# Editing an antibody against an HNH domain-containing protein

The target, an HNH domain-containing protein from a termite gut metagenome: MEEETHWVYNGKNTSRWTYSYAWIYYWEENTGLTAHRCSACGDVTGKLVGAHVYKAGILGRRTSRLDRNYYIVPLCYSCNNFNNDYKFKVTSIFVPVPSNN

The starting antibody Fv, with heavy (HC) and light (LC) chains each numbered sequentially: VH: EVQLQESGPSLVKPSQTLSLTCSVTGDSVTSNGWSWIRKFPGNKLEYMGYIAFNGQTFYHPSLKSRISITRDTSKNQYYLQLNSVTTEDTATYYCARSSLDYWGQGTSVTVSS VL: DIVLTQSPATLSVTPGDSVSLSCRASQSILDALHWYQQKSHESPRLLIKYANELESGIPSRFSGSGSGTDFTLSINSVETEDFGMYFCQQSYNWPKTFGGGTKLEIK

Predicted complex (target, then binder):
Amino acid sequence: MEEETHWVYNGKNTSRWTYSYAWIYYWEENTGLTAHRCSACGDVTGKLVGAHVYKAGILGRRTSRLDRNYYIVPLCYSCNNFNNDYKFKVTSIFVPVPSNN
Amino acid sequence: EVQLQESGPSLVKPSQTLSLTCSVTGDSVTSNGWSWIRKFPGNKLEYMGYIAFNGQTFYHPSLKSRISITRDTSKNQYYLQLNSVTTEDTATYYCARSSLDYWGQGTSVTVSS
Amino acid sequence: DIVLTQSPATLSVTPGDSVSLSCRASQSILDALHWYQQKSHESPRLLIKYANELESGIPSRFSGSGSGTDFTLSINSVETEDFGMYFCQQSYNWPKTFGGGTKLEIK
């Protein structure tokens, strides 16, 4: 897997995605890597969460028409807490979360 | 060991642009986030903004129309530009790693006619 | 913006006293609260990260506690080199913000 850079938004209602372990472990299991920095700001000393994001659309659209998945990426608290209307850049391996039916 | 050093003028006239340089050793400006912090007279600290490892910038909302943070990877430096300064911008300016675990020594800047 | 309110503004003590400094956040910031010391003519120095994690090289007489909105920095048996300003700082939301500071001074 290789890193990609995308404009994203924080996902809505992600607090209901509760597991017996943290989403950061899901990212690490699926990538085979240890999360070591925030994928938005690069902070290496802060605590990281496995944040839910989705790719921003183009031409004023909120969401990408070609990719409607939620993804897990490592973020620090402040980047994970951007308002869900705030668009920001993430450089990471994007691990998809399965869609519920 | 990570070390940071600010440089730039100590006196700037109102309406001019304040320009400061931070020289970084012991780490790369592209492998972390790098910030500017200022301390006003009266001990109020403000996190002005930072430049992330991937080049995006985050600015304090009150400064967003006037601030620019940039970097030069070949010199391992990053920069502050603050446009249209007033006497209220008189402060000690610090560069720091964005997690605030390493700080420069600080440089005093006075904005005065 | 998240406002951090530090109290007291000034704390006058004799070396050997034990003290507590308060920082209160305007909303919950979980454990994303950090403590800094700044002595005259020096840069801030990180003491405690994430409410209670002592930074490497910081004396064990410093400790931190709290979560949510109420946080405390404790200094057990103040030494002469401890006098100066103390600031709390939150990293929960952007913009990251600082408290107004507590001055620890000799009585």

All structures and binding effects here were predicted by computation, and none was measured.

## Step 1: HC Phe53 and LC Tyr50

Tryptophan went in place of HC Phe53, which lay against target Arg37, Ser39 through Gly42, and Thr91. Arginine replaced LC Tyr50, which touched target Gly46, Lys47 and Tyr77.

Predicted affinity fell sharply, so the starting design remained the baseline. The tryptophan covered less of its patch, the arginine only hydrogen-bonded to the target's Thr45 backbone, and LC Glu53 lost its salt bridge to Lys47. A positive charge near that lysine may have been unwelcome.

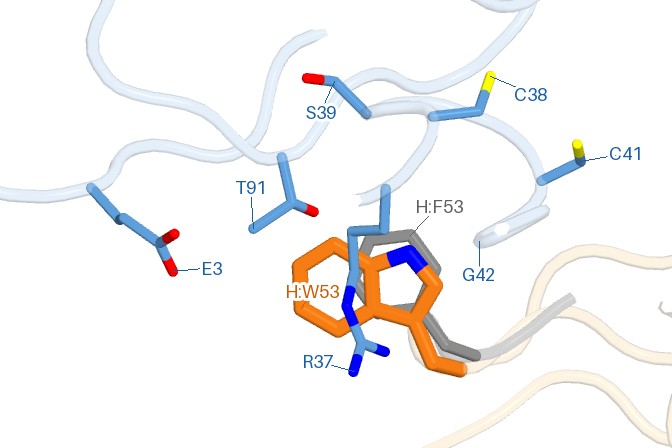
Tryptophan in place of HC Phe53 near target Arg37, Gly42 and Thr91, with the old side chain gray, the new orange and the target blue. Only one of the repeated predictions is pictured each time, with dashes for its possible hydrogen bonds; the description keeps to bonds found in a majority of the models.

## Step 2: HC Arg97 and LC Asn93

Histidines replaced HC Arg97, which grazed target Thr45, and LC Asn93, which brushed target Ser78 and Asn81.

The modelled interaction got weaker. HC His97 found no lasting contact. LC His93 rested on Asn81, but neighboring LC Tyr92 lost its backbone hydrogen bond to Ser78, suggesting a disturbed loop.

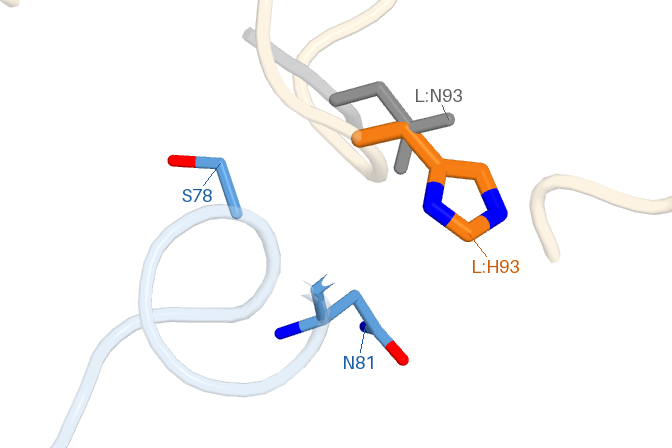
Histidine in place of LC Asn93, with target Ser78 and Asn81.

## Step 3: HC Gly33 and LC Asp31

Serine replaced HC Gly33, which skimmed target Cys41. Glutamate replaced LC Asp31, which formed a salt bridge with target Lys47 and a hydrogen bond with Tyr77.

Predicted affinity held about level, and neither edit was kept. The glutamate preserved both interactions, as its matching charge would suggest. The serine bonded to Cys41's backbone without evident net benefit.

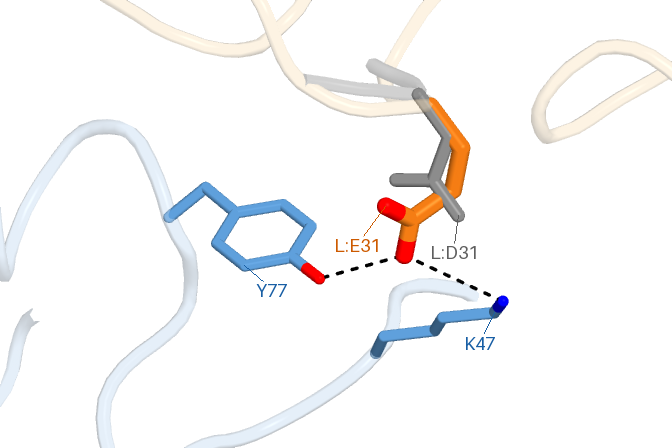
Glutamate in place of LC Asp31, with target Lys47 and Tyr77.

## Step 4: HC Phe53 and HC Gln56

Glutamine went in place of HC Phe53, the ring covering target Arg37 and its neighbors. Tyrosine replaced HC Gln56, which hydrogen-bonded to the backbone of target Ala40 and Lys89.

The pair was computed to be highly unfavorable, and the complex could not be modelled reliably. Losing aromatic packing and a backbone-binding amide together may have cost too much.

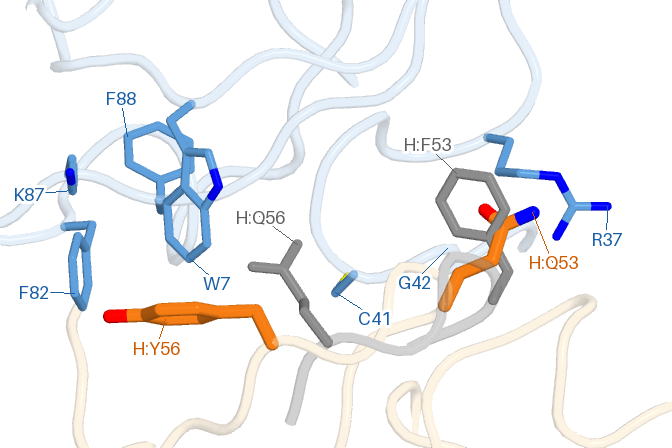
Glutamine and tyrosine in place of HC Phe53 and Gln56, with target Trp7, Arg37 and Phe88.

## Step 5: HC Asn32

Alanine replaced HC Asn32, which lightly touched target Cys41 through Val44.

The modelled interaction was essentially unchanged, as was the baseline. The alanine still grazed Cys41 and Gly42, and LC Ser91 gained a backbone bond to target Ser78. The asparagine had apparently contributed little.

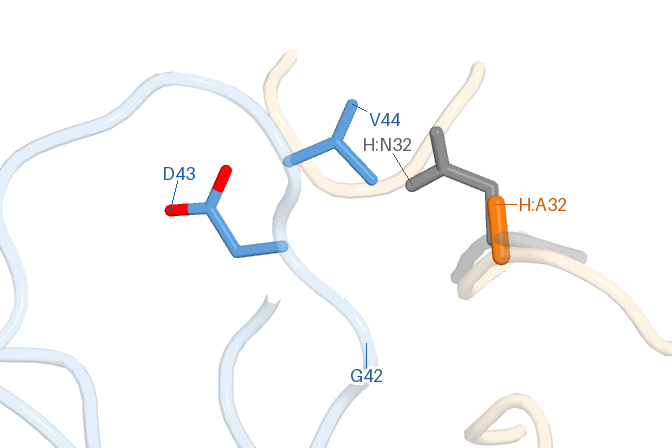
Alanine in place of HC Asn32, with target Gly42, Asp43 and Val44.

## Step 6: HC Gln56

Asparagine went in place of HC Gln56, shortening the side chain that reached the target's Ala40 and Lys89 backbone.

This was a far poorer predicted binder. Yet those hydrogen bonds survived, and HC Asn54 added one to Lys89. The contacts did not explain the drop.

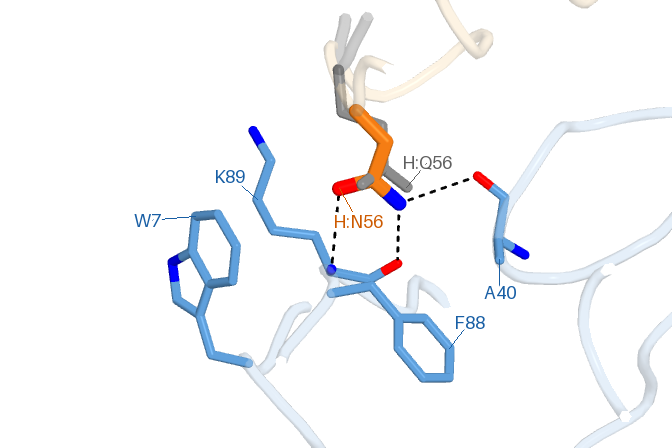
Asparagine in place of HC Gln56, with target Trp7, Ala40, Phe88 and Lys89.

## Step 7: HC Phe58 and LC Tyr92

Methionine replaced HC Phe58, which leaned on target Phe82. Proline replaced LC Tyr92, whose ring touched target Tyr77 and Asn81 while its backbone bonded to Ser78 and Asn81.

Predicted affinity fell steeply, with no trustworthy structure emerging. Both edits removed aromatic rings, and proline also lacks a backbone NH, so several losses could have contributed.

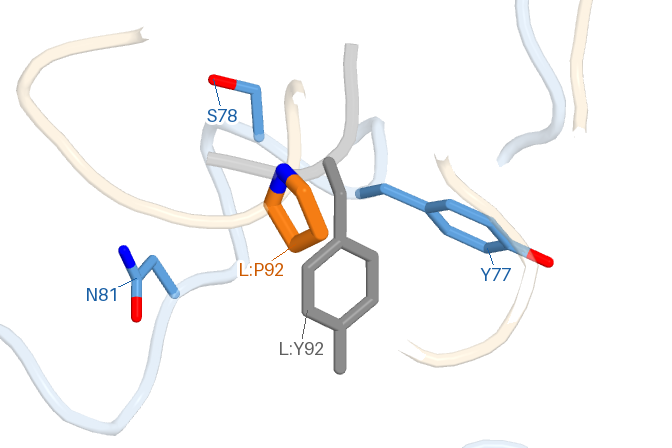
Proline in place of LC Tyr92, with target Tyr77, Ser78 and Asn81.

## Step 8: HC Ala52 and LC Lys96

Serine replaced HC Ala52, which sat against target Cys41, and tyrosine replaced LC Lys96, which scarcely reached target Ser78.

The modelled interaction got stronger, and both edits entered the baseline. The serine kept Cys41 and hydrogen-bonded to Ala40's backbone, while the tyrosine packed against and bonded to Ser78. Either hydroxyl may have helped, although LC Trp94 loosened from target Phe82.

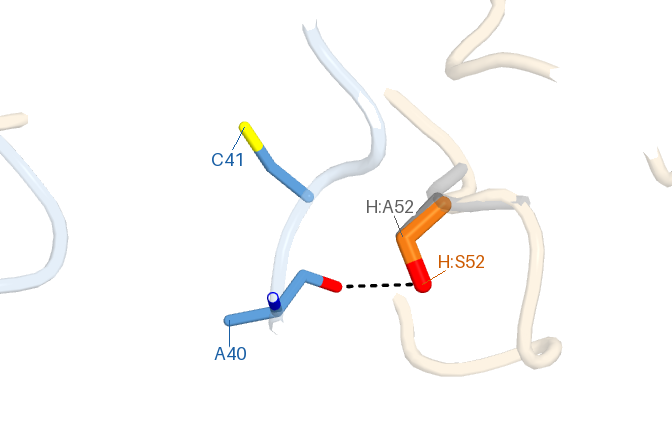
Serine in place of HC Ala52, with target Ala40 and Cys41.

## Step 9: HC Gln56 and HC Ser98

Asparagine replaced HC Gln56, the partner of target Ala40 and Lys89, while arginine replaced HC Ser98, which only brushed target Cys41.

The combination was computed to be strongly unfavorable, even though the arginine formed a salt bridge with target Asp43 and a hydrogen bond with Ser78. HC Asn54 lost its bond to Lys89's backbone. Step 6 made the asparagine a suspect.

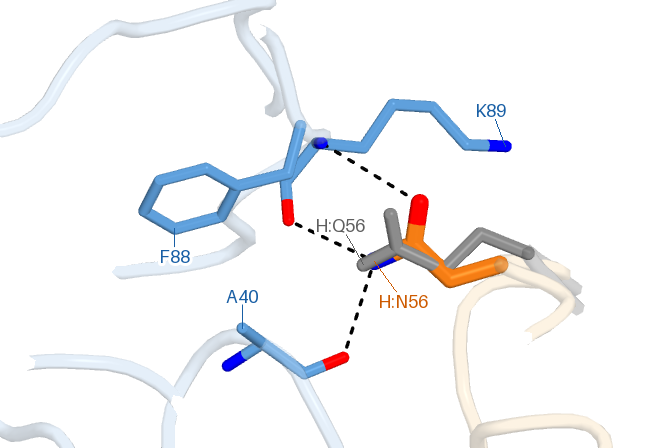
Asparagine in place of HC Gln56, with target Ala40, Phe88 and Lys89.

## Step 10: HC Gln56

Asparagine alone went in place of HC Gln56, still bonded to target Ala40 and Lys89 in the updated baseline.

Predicted affinity fell. The bonds persisted, but HC Asn54 stopped packing against Lys89. Perhaps the shorter side chain reached the target only by straining its loop.

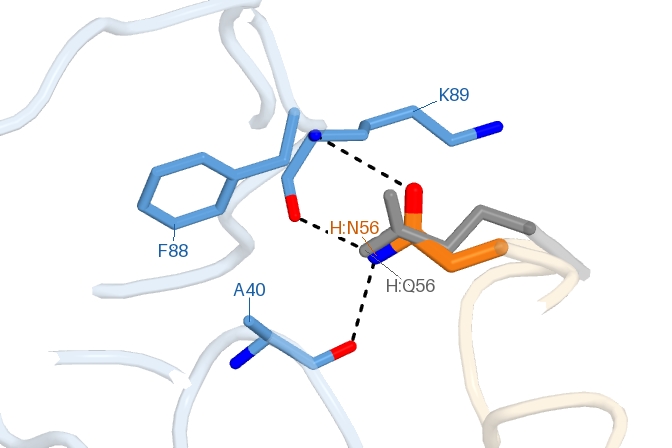
Asparagine in place of HC Gln56, beside target Ala40, Phe88 and Lys89.

## Step 11: HC Gly33 and LC Tyr92

Aspartates replaced HC Gly33, just touching target Cys41 and Gly42, and LC Tyr92, which lay on target Tyr77 and bonded through its backbone to Ser78 and Asn81.

The result was a much poorer predicted binder with an uncertain binding position. Burying charge or losing the ring could explain it.

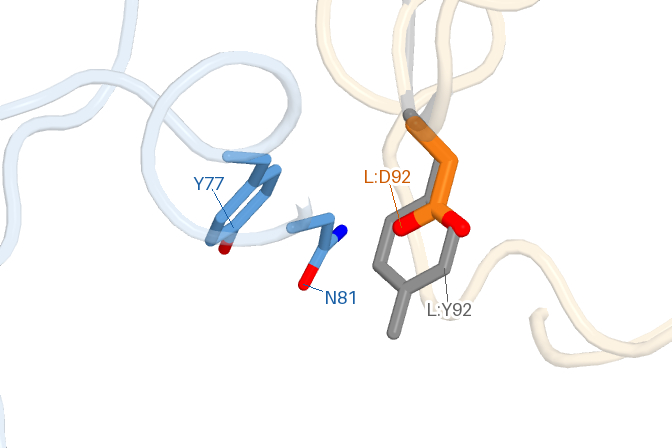
Aspartate in place of LC Tyr92, overlaid on the earlier design's pose, with target Tyr77 and Asn81.

## Step 12: LC Trp94

Asparagine replaced LC Trp94, by now in only glancing contact with target Ser78 and Phe82.

Predicted affinity rose, and the edit joined the baseline. The asparagine settled against Phe82. HC Asn54 and Gln56 gained packing on target Thr91 and Phe88 respectively, while HC Phe53 eased off Ala40 and Cys41. Shedding bulk seemingly let the antibody reseat.

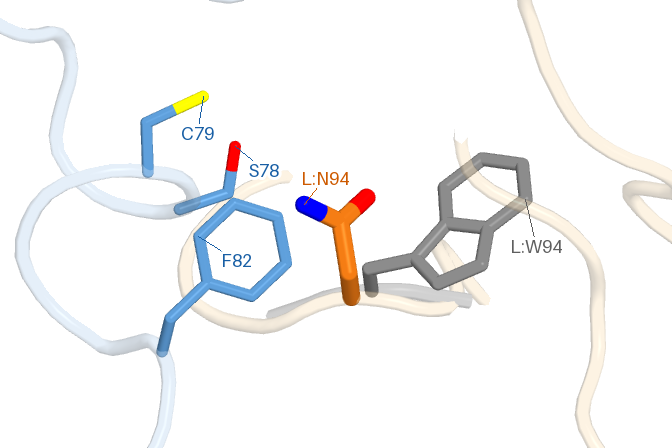
Asparagine in place of LC Trp94, with target Ser78, Cys79 and Phe82.

## Step 13: HC Asn32 and HC Ser98

Alanine replaced HC Asn32, now resting on target Val44, and arginine replaced HC Ser98, which skimmed target Cys41 through Asp43.

The pair was computed to be favorable and became the baseline. The arginine lay along Cys41 and Asp43 and hydrogen-bonded to Ser78. HC Gly33 gained a backbone bond to Gly42, and HC Arg97 met Val44. The arginine's reach plausibly helped, but it was never tested alone, and step 9 suggested that context mattered.

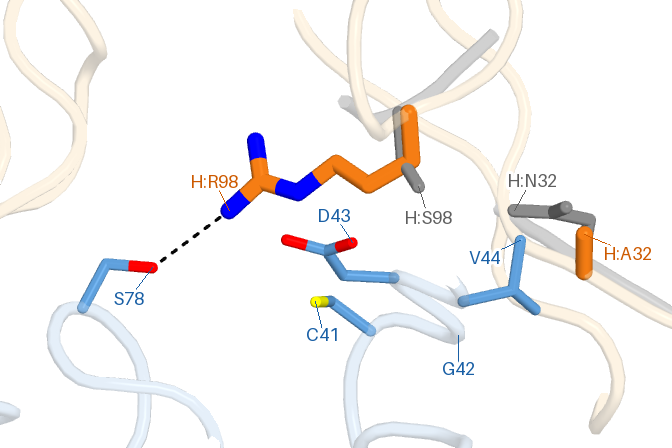
Arginine and alanine in place of HC Ser98 and Asn32, with target Cys41, Asp43, Val44 and Ser78.

## Step 14: HC Asn54

Tyrosine went in place of HC Asn54, which hydrogen-bonded to target Thr91 and, through its own backbone, to Lys89.

The modelled interaction weakened. The ring touched Thr91 but made neither bond, and HC Ser52 lost its bonds to target Ala40 and Cys41. This spot apparently suited a compact polar residue.

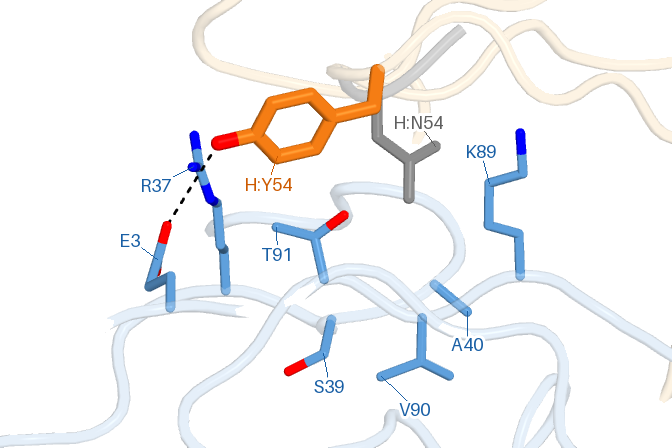
Tyrosine in place of HC Asn54, with target Ala40, Lys89 and Thr91.

## Step 15: HC Ser99 and LC Asp31

Threonine replaced HC Ser99, which touched target Thr45, and leucine replaced LC Asp31, the partner of target Lys47 and Tyr77.

This was a poorer predicted binder. The threonine extended its contacts to Asp43 and Val44, but the leucine made no stable contact. The missing salt bridge was a likely cost.

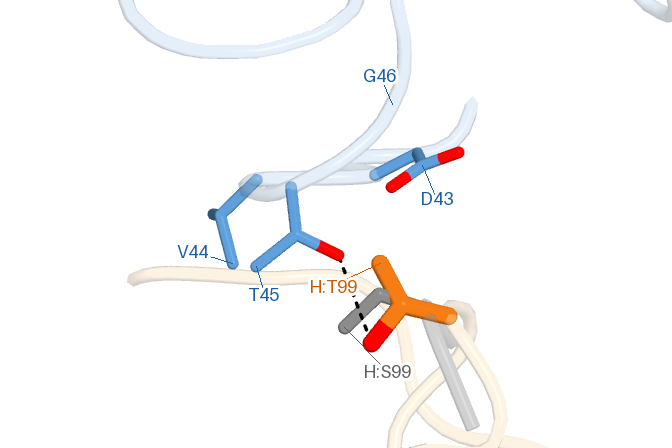
Threonine in place of HC Ser99, with target Asp43, Val44 and Thr45.

## Step 16: HC Gly33 and HC Ser52

Serine replaced HC Gly33, backbone-bonded to target Gly42. Asparagine replaced HC Ser52, which bonded to the target's Ala40 and Cys41 backbone.

Predicted affinity dropped substantially. The serine bonded to Cys41 instead of Gly42, the asparagine kept only the Ala40 bond, and HC Asn54 let go of target Thr91. Enlarging both residues may have crowded this loop.

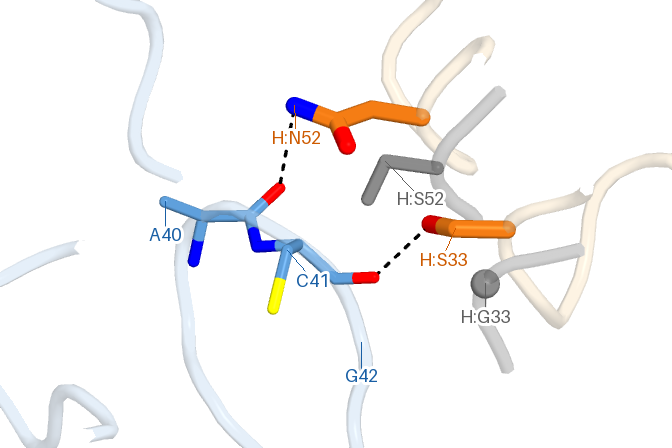
Asparagine and serine in place of HC Ser52 and Gly33, with target Ala40, Cys41 and Gly42.

## Step 17: HC Ser52 and LC Ser91

Proline replaced HC Ser52, the hydrogen-bond partner of target Ala40 and Cys41. Tyrosine replaced LC Ser91, which grazed target Tyr77 and Ser78.

The modelled interaction got much weaker. The tyrosine packed against Gly46 and Tyr77, but the proline made no hydrogen bonds, and HC Gly33 lost its bond to Gly42. The new packing probably could not offset those losses.

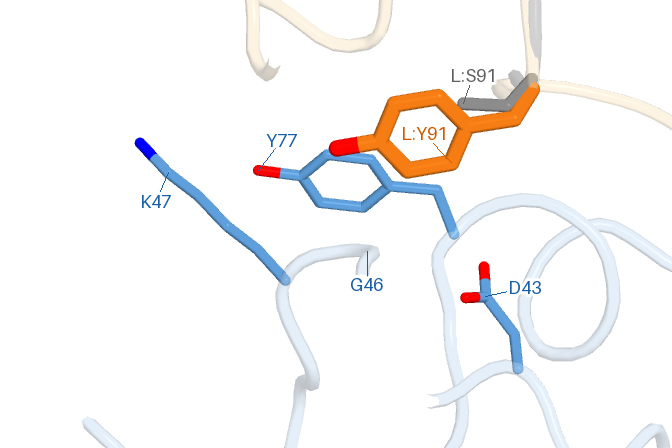
Tyrosine in place of LC Ser91, with target Gly46, Lys47 and Tyr77.

## What this target wants

The best design came from step 13 and was a far better predicted binder than the start. It carried HC Ala32, Ser52 and Arg98 with LC Asn94 and Tyr96: VH: EVQLQESGPSLVKPSQTLSLTCSVTGDSVTSAGWSWIRKFPGNKLEYMGYISFNGQTFYHPSLKSRISITRDTSKNQYYLQLNSVTTEDTATYYCARRSLDYWGQGTSVTVSS VL: DIVLTQSPATLSVTPGDSVSLSCRASQSILDALHWYQQKSHESPRLLIKYANELESGIPSRFSGSGSGTDFTLSINSVETEDFGMYFCQQSYNNPYTFGGGTKLEIK

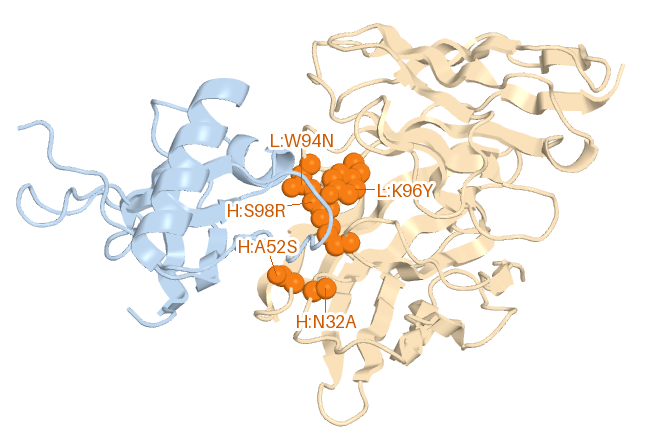
The final complex, with the target pale blue, the binder pale orange and changed side chains as orange spheres.

Along the target's Ala40–Gly42 loop, the predictions favored small hydrogen-bonding partners, HC Ser52 and Gly33, with HC Tyr50 and Phe53 packing alongside. Target Lys89 and Thr91 suited amides of particular lengths, HC Gln56 and Asn54. HC Arg98 spanned target Asp43 and Ser78, though its benefit was not isolated.

Around target Lys47 and Tyr77, the favored designs kept acids at LC positions 31 and 53 and tyrosines at 50 and 92. Target Phe82 was best served by HC Phe58 beside the modest LC Asn94.

The predictions argued against shortening HC Gln56 or putting a ring at HC position 54. Paired edits also cautioned against crowding target Cys41, removing the interface's well-packed rings or giving up the salt bridges to target Lys47.